# Replacements in a nanobody designed against HypA

The target was the bacterial hydrogenase maturation nickel metallochaperone HypA.

Target sequence: MHEYSIAIGIIDTLKDVLKEEFLCLNKIELTVGSLSGVYFEALHSALELILESEGLDNVTINISEEKGLFICSECQKATEIEPPLFICKECGSSRGKISGGKKIIIKAVEVNDGKI

Starting nanobody, numbered sequentially along the chain: QVQLQESGGGLVQAGGSLRLSCAASGGTSSINSMAWFRQAPGKAREFAAGIILTIGRTDYEDSVKGRFTISRDNAKNTMYLQMNSLKPEDTAVYYCAANTELTIYPHTEPEDYQYWGKGTQVTVSS

Modelled complex:
Amino acid sequence: MHEYSIAIGIIDTLKDVLKEEFLCLNKIELTVGSLSGVYFEALHSALELILESEGLDNVTINISEEKGLFICSECQKATEIEPPLFICKECGSSRGKISGGKKIIIKAVEVNDGKI
Amino acid sequence: QVQLQESGGGLVQAGGSLRLSCAASGGTSSINSMAWFRQAPGKAREFAAGIILTIGRTDYEDSVKGRFTISRDNAKNTMYLQMNSLKPEDTAVYYCAANTELTIYPHTEPEDYQYWGKGTQVTVSS
Repeated sequence: MHEYSIAIGIIDTLKDVLKEEFLCLNKIELTVGSLSGVYFEALHSALELILESEGLDNVTINISEEKGLFICSECQKATEIEPPLFICKECGSSRGKISGGKKIIIKAVEVNDGKI
Repeated sequence: QVQLQESGGGLVQAGGSLRLSCAASGGTSSINSMAWFRQAPGKAREFAAGIILTIGRTDYEDSVKGRFTISRDNAKNTMYLQMNSLKPEDTAVYYCAANTELTIYPHTEPEDYQYWGKGTQVTVSS
């Protein structure tokens, strides 16, 4: 259900941005953070269902991951966060901050005016 | 170039209300979300409220939820923050910020925002 609400938000945003061109939507490119709590397969399926209900059943949906990084205060290295562990992979310290990995972005869309 | 100008700050007694405004100009069609951040003396700049301009989704920091309301007018060049039931801990410089990424939730980190106003002081006396 979380992913369905996100998918509704994405589609509603696209309707507002694209206006009448929404019916010509061909491709959606999303960037989703690794720390966002979003299951990519569930989001993909939710988007497909909503688009089908809008009469758009041939839209390509690509979801790319934005990785969260741990910026270590002890060694100053940036390493990928692998939940549930929020530690520096180089030195094992838990002292640091998180950079990135929390966003849900509509990176790009494609519309095709000649396509039937 | 997007420029943001805050107004409406001032001195108010606890329990009072203020309405902040943020006027945006220059290239505003590239803005997809806006937010208010606040910075109390000696503290980091922190998210207070945000709005996604396309779908109207809002989000609030927990300590202001129910007391603050973010909105904008139909002209879409001015964002507002209605602040009710103000407390001394709400004392801060309030900054308007704008994000050009097409998102569906307000981002809560300052580094996610590309444009910033100069800030307006809000002081809540007890």

Nothing was measured in the laboratory, and all structures and effects on binding are computed predictions.

## 1. Mutant L102W, D112E

Made together in CDR3, L102W and D112E ranked far worse than the starting design. Binder Leu102 had rested against target Thr13, Val17 and Ile106, sharing a backbone hydrogen bond with the last, while binder Asp112 had formed a salt bridge with target Lys103. The mutant could not be placed reliably on the target, so its contacts were unknown. Tryptophan may have been too bulky, or the longer glutamate may have misplaced the charge, but the two effects could not be separated.

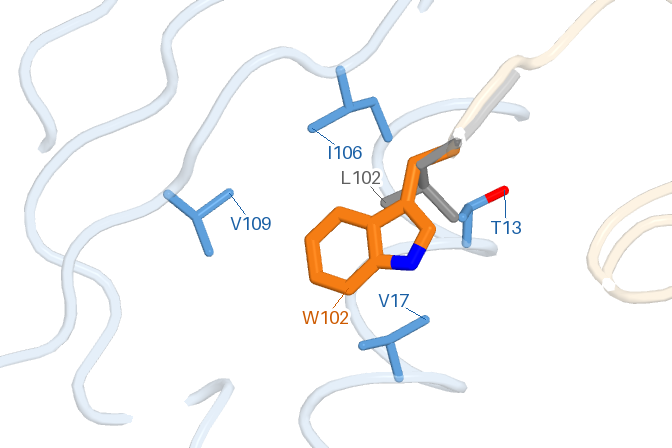
L102W is shown with the old side chain in gray, the new one in orange, and target Thr13, Val17, Ile106 and Val109 in blue. Throughout, dashed lines are the polar contacts of just the one model drawn; some don't hold up in repeat predictions, and the text doesn't count them.

## 2. Mutant T54S, H107Q

T54S in CDR2 with H107Q in CDR3 was predicted to bind better than the starting design, and both replacements were carried forward. Binder Thr54 had hydrogen-bonded to target Thr13 and touched both Thr13 and Asp16 on the target helix, whereas Ser54 kept only the Asp16 contact. Binder Gln107 lay against target Lys103, as the histidine had. Elsewhere, binder Lys76 gained a salt bridge with target Asp16, which may have offset the lost hydrogen bond. Neither replacement could be credited alone.

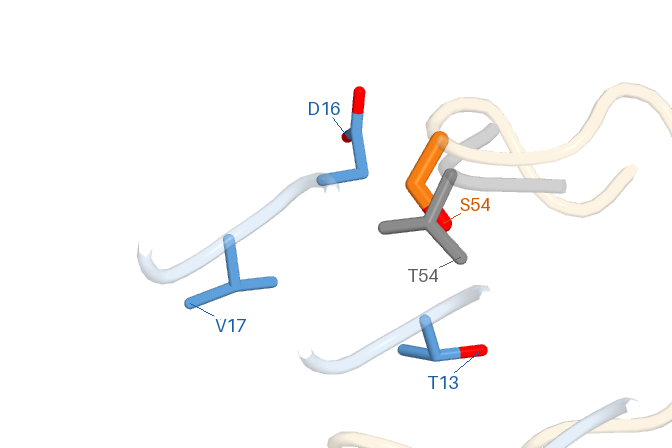
T54S is shown with target Thr13, Asp16 and Val17.

## 3. Mutant Q107W

With Q107W, the nanobody ranked far worse than the best design so far. Glutamine had touched target Lys103, but tryptophan found no lasting partner. The salt bridge from binder Lys76 to target Asp16 also disappeared, as did the contact of binder Ile104 with target Ile6. A new backbone hydrogen bond from binder Tyr105 to target Ile104 and a contact from binder Pro106 to target Lys102 did not compensate. The large ring probably fitted poorly beside the lysine and shifted the loop.

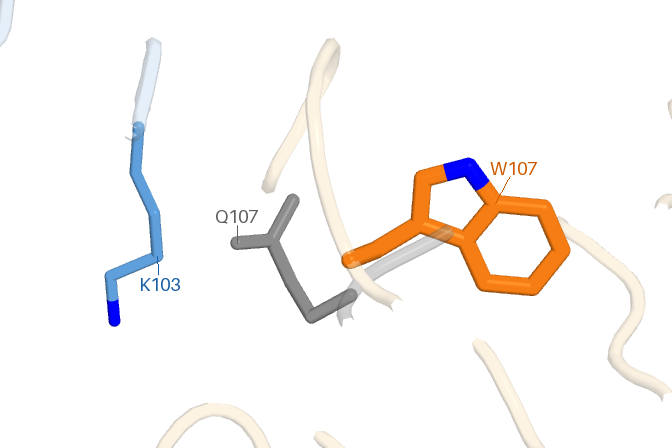
Q107W is shown with target Lys103.

## 4. Mutant Q107L

The Q107L mutant was predicted to bind worse than the best design so far. Leucine also gave up the contact with target Lys103. Binder Ile104 and Tyr105 both left target Ile6, and binder Lys76 lost its salt bridge. In exchange, binder Ile104 reached target Thr13, binder Tyr105 made a backbone hydrogen bond with target Ile104, and binder Glu109 paired with target Lys102. Together with Q107W, this suggested that a polar side chain suited the charged surroundings of position 107 better than a hydrophobic one.

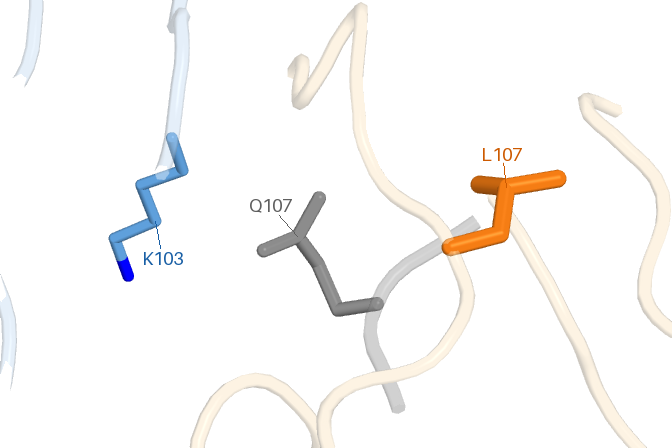
Q107L is shown with target Lys103.

## 5. Mutant L102I, I104Y

The CDR3 pair L102I and I104Y ranked far worse than the best design so far. Binder Ile102 retained the backbone hydrogen bond and packing with target Ile106 but lost leucine's contact with target Thr13, which binder Ser54 now touched. Binder Ile104 had nestled among target Ile6, Ile10 and Ile104. Tyrosine there lost Ile10, although it gained a backbone hydrogen bond with target Ile104, and binder Tyr105 parted from target Ile6. Either the altered branching at 102 or the larger, more polar ring at 104 could have spoiled the fit to this hydrophobic patch.

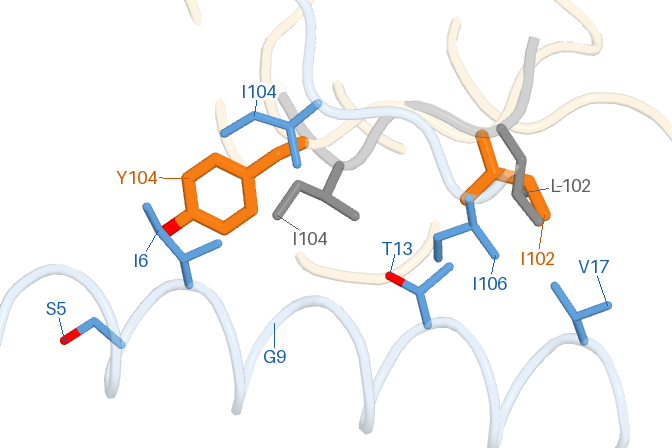
I104Y and L102I are shown with target Ser5, Ile6, Gly9, Thr13, Val17, Ile104 and Ile106.

## 6. Mutant S54K

Predicted binding was worse with S54K than for the best design so far. Lysine kept serine's contact with target Asp16 and added a salt bridge to it. However, binder Lys76 lost its own bridge to that aspartate, and binder Ile55 lost contact with target Asp12. The new charge thus appeared to trade one ion pair for another, while the longer side chain may have disturbed its neighbor's packing.

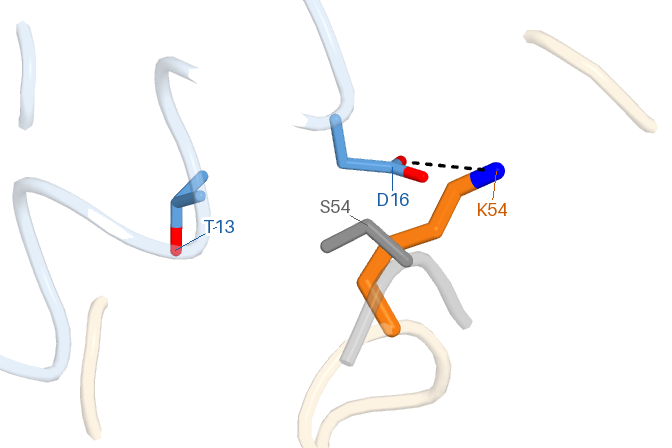
S54K is shown with target Thr13 and Asp16.

## 7. Mutant E101W

E101W, in CDR3, ranked far worse than the best design so far. Binder Glu101 had formed a salt bridge with target Lys103 and leaned on target Ile105. No dependable binding arrangement emerged for the tryptophan mutant. Glutamate plausibly suited this site because it offered a negative charge to the lysine and a short hydrocarbon stem to the isoleucine, though the loss of charge could not be distinguished from the gain in bulk.

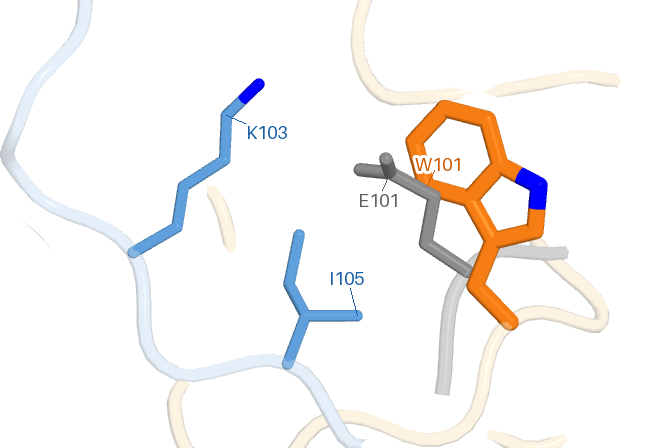
E101W is shown with target Lys103 and Ile105.

## 8. Mutant Y105L

The CDR3 replacement Y105L was predicted to bind better and joined T54S and H107Q in the best design so far. Binder Tyr105 had touched target Ile6 and Ile104, whereas leucine touched only the latter, and binder Ile104 also left target Ile6. The gains lay in CDR2, where binder Ser54 now hydrogen-bonded to and rested against target Thr13, and binder Ile55 reached target Gly9. The smaller hydrophobic side chain may have let the nanobody settle more closely against that part of the helix.

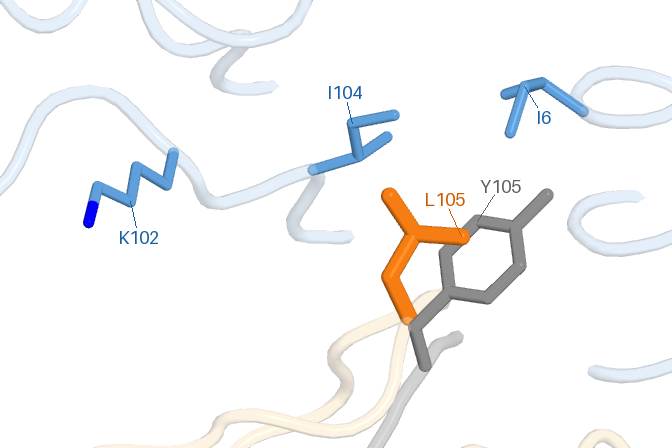
Y105L is shown with target Ile6, Lys102 and Ile104.

## 9. Mutant I55R

Introducing I55R into CDR2 gave a mutant that ranked worse than the best design so far. Binder Ile55 had covered target Gly9, Asp12 and Thr13, but arginine only grazed Gly9 and Thr13. Neighboring binder Ser54 lost both its hydrogen bond and its packing with target Thr13. Glycine leaves a shallow hollow on a helix, which the compact isoleucine probably filled more readily than a long, charged side chain.

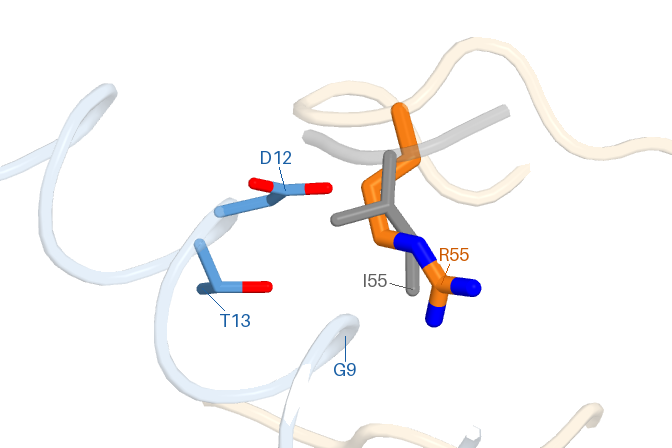
I55R is shown with target Gly9, Asp12 and Thr13.

## 10. Mutant T103I

T103I, in CDR3, was predicted to bind worse than the best design so far. Binder Thr103 had only brushed target Lys103, Ile104 and Ile105, and isoleucine made similarly faint contact with the last two. Binder Leu102 gained target Val17, but binder Ile55 lost target Thr13 and binder Glu101 lost target Ile105. The added hydrophobic surface thus made no firm contact of its own and seemed to unsettle other positions.

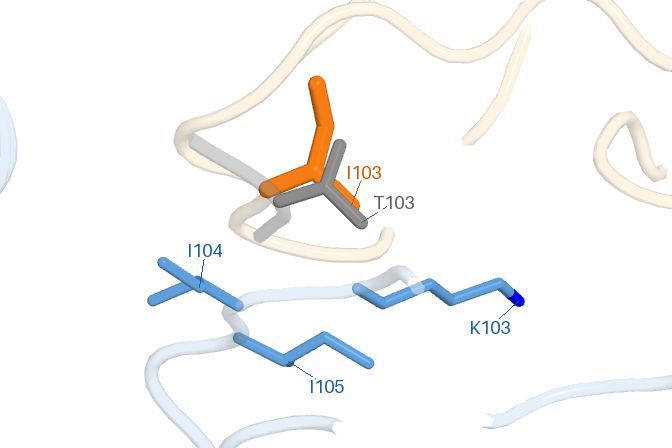
T103I is shown with target Lys103, Ile104 and Ile105.

## 11. Mutant R57I

Against the best design so far, the CDR2 replacement R57I ranked worse. Binder Arg57 had hydrogen-bonded to both the backbone and the side chain of target Ser5. Isoleucine, whose side chain is shorter and cannot donate hydrogen bonds, made no persistent contact with the target. Binder Ser54 also lost its hydrogen bond and packing with target Thr13, suggesting that the arginine had helped hold CDR2 along the helix.

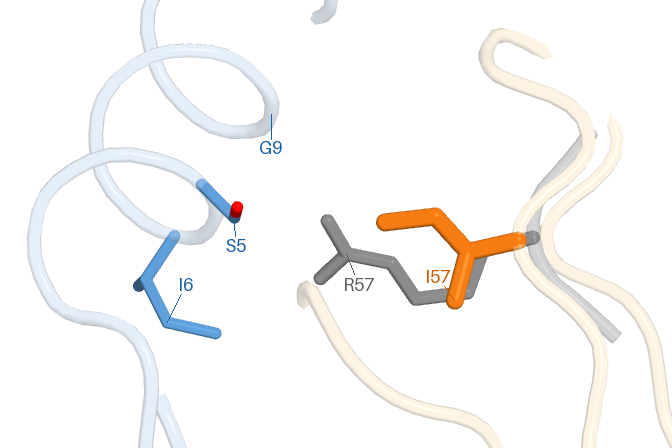
R57I is shown with target Ser5, Ile6 and Gly9.

## 12. Mutant P106L

With P106L in CDR3, the nanobody was predicted to bind far worse than the best design so far. Neither proline nor leucine touched the target consistently, and no contacts changed elsewhere, so the contacts did not explain the result. Proline restricts the backbone and may have held the loop in a shape suited to the target.

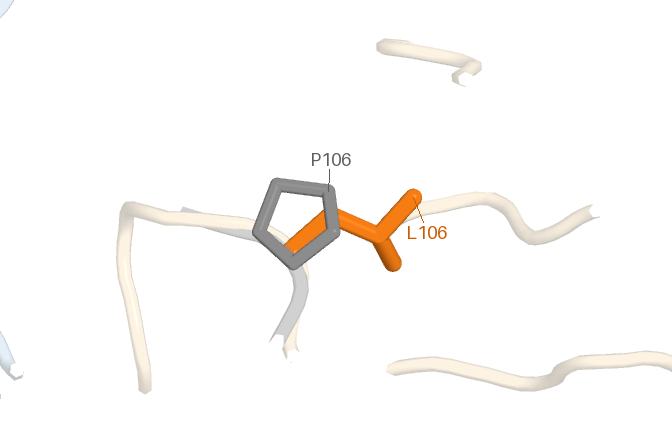
P106L is shown, with no target residue near enough to be drawn.

## 13. Mutant L53F

The CDR2 mutant L53F ranked far worse than the best design so far. Neither side chain engaged the target steadily. Nevertheless, binder Ile55 lost target Asp12 and Thr13, binder Ile104 exchanged target Ile106 for target Ile6, and binder Leu102 gained target Val17. The effect was presumably indirect, with the larger, rigid ring altering how both loops met the target.

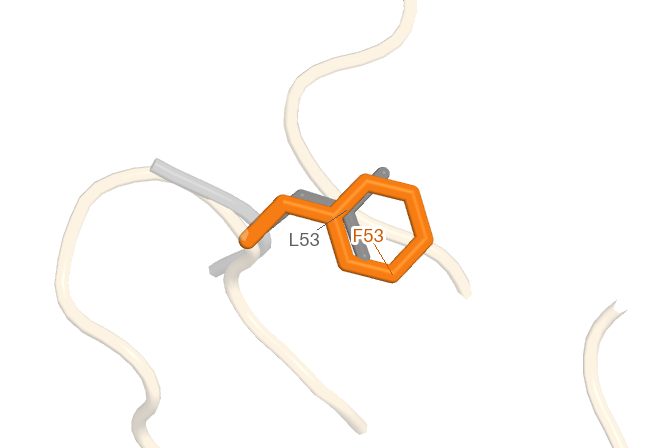
L53F is shown, with no target residue close enough to appear.

## 14. Mutant L102I

On its own, L102I was predicted to bind far worse than the best design so far. Like leucine, isoleucine packed against target Ile106 and shared a backbone hydrogen bond with it. The losses were elsewhere, as binder Ile55 left target Gly9 and Asp12, and binder Ile104 left target Ile106. Isoleucine branches closer to the backbone, which may have changed how CDR3 sat. This replacement could therefore have contributed to the outcome of mutant 5, leaving the effect of I104Y unresolved.

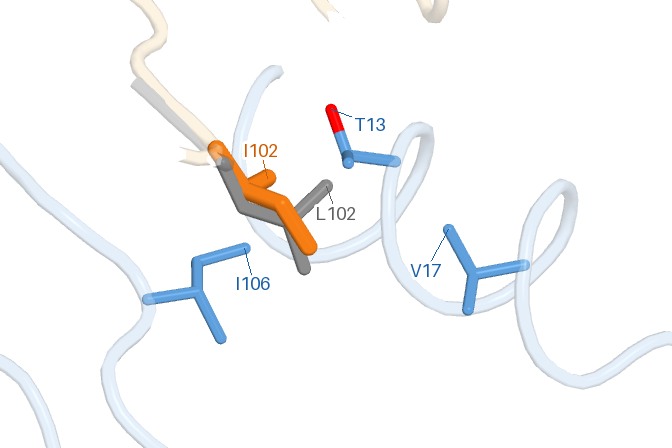
L102I is shown with target Thr13, Val17 and Ile106.

## 15. Mutant I55R, R57I

Combined, I55R and R57I ranked worse than the best design so far. Binder Arg55 kept isoleucine's contact with target Gly9 but not those with Asp12 and Thr13, and binder Ile57 lacked the hydrogen bonds to target Ser5. Binder Ser54 separated from target Thr13 and binder Leu105 from target Ile104, although binder Leu102 gained target Val17. The swap preserved the loop's composition and net charge, so the placement of each side chain evidently mattered.

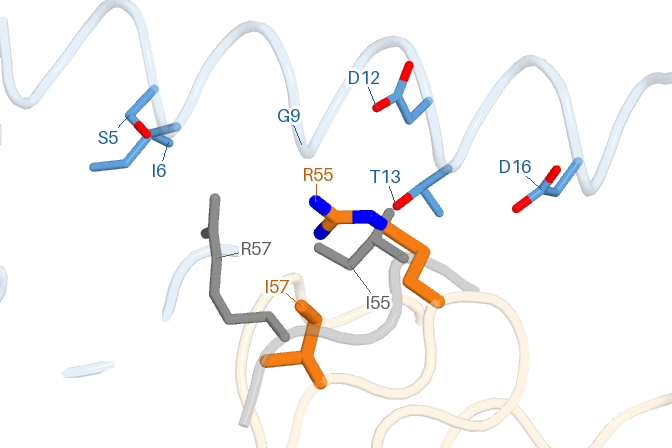
I55R and R57I are shown with target Ser5, Ile6, Gly9, Asp12, Thr13 and Asp16.

## 16. Mutant I55R, N99D

I55R with the CDR3 replacement N99D ranked about the same as the best design so far and was not carried forward. Binder Arg55 lost isoleucine's contacts with target Gly9 and Thr13 but lay against target Asp12 and formed a salt bridge with it. Binder Ser54 no longer packed against target Thr13, nor binder Leu105 against target Ile104. Binder position 99 had no stable target contact as either residue. Because I55R alone had ranked worse, N99D appeared to compensate indirectly, perhaps by favoring an arrangement that allowed the salt bridge.

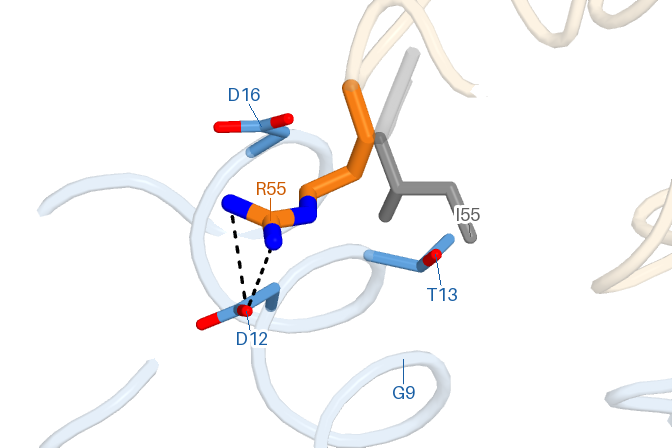
I55R is shown with target Gly9, Asp12, Thr13 and Asp16.

## Final design and predicted preferences

The best design overall was mutant 8, carrying T54S, Y105L and H107Q. It ranked far better than the starting design, and its interface was predicted with moderate confidence.

Final sequence: QVQLQESGGGLVQAGGSLRLSCAASGGTSSINSMAWFRQAPGKAREFAAGIILSIGRTDYEDSVKGRFTISRDNAKNTMYLQMNSLKPEDTAVYYCAANTELTILPQTEPEDYQYWGKGTQVTVSS

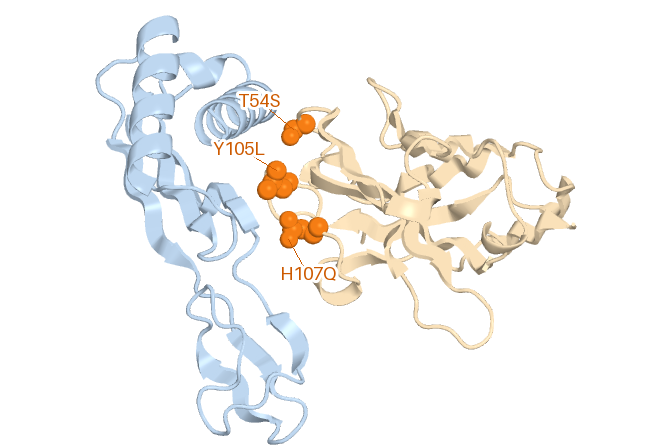
The final complex is shown with the target in pale blue, the binder in pale orange, and side chains that differ from the start as orange spheres.

Along the target strand, the predictions favored backbone pairing supported by aliphatic side chains in CDR3. Binder Leu102 and Ile104 made backbone hydrogen bonds with target Ile106 and Ile104, respectively, and binder Ile104 also reached Gly9 and Ile10 on the target helix. Leucine was preferred to isoleucine at binder position 102 and to tyrosine at 105. Around target Lys103, the favored design offered acidic Glu101 and Asp112 and polar Gln107.

Along the target helix, the predictions favored a small hydroxyl side chain at binder position 54 for target Thr13, isoleucine at 55 over target Gly9, and arginine at 57 for target Ser5. Arginine at 55 was tolerated only alongside N99D.

The predictions disfavored tryptophan at binder position 101, hydrophobic side chains at 107 and lysine at 54. They also favored keeping binder Leu53, Thr103 and Pro106, which had little or no contact with the target but may have shaped the loops that did.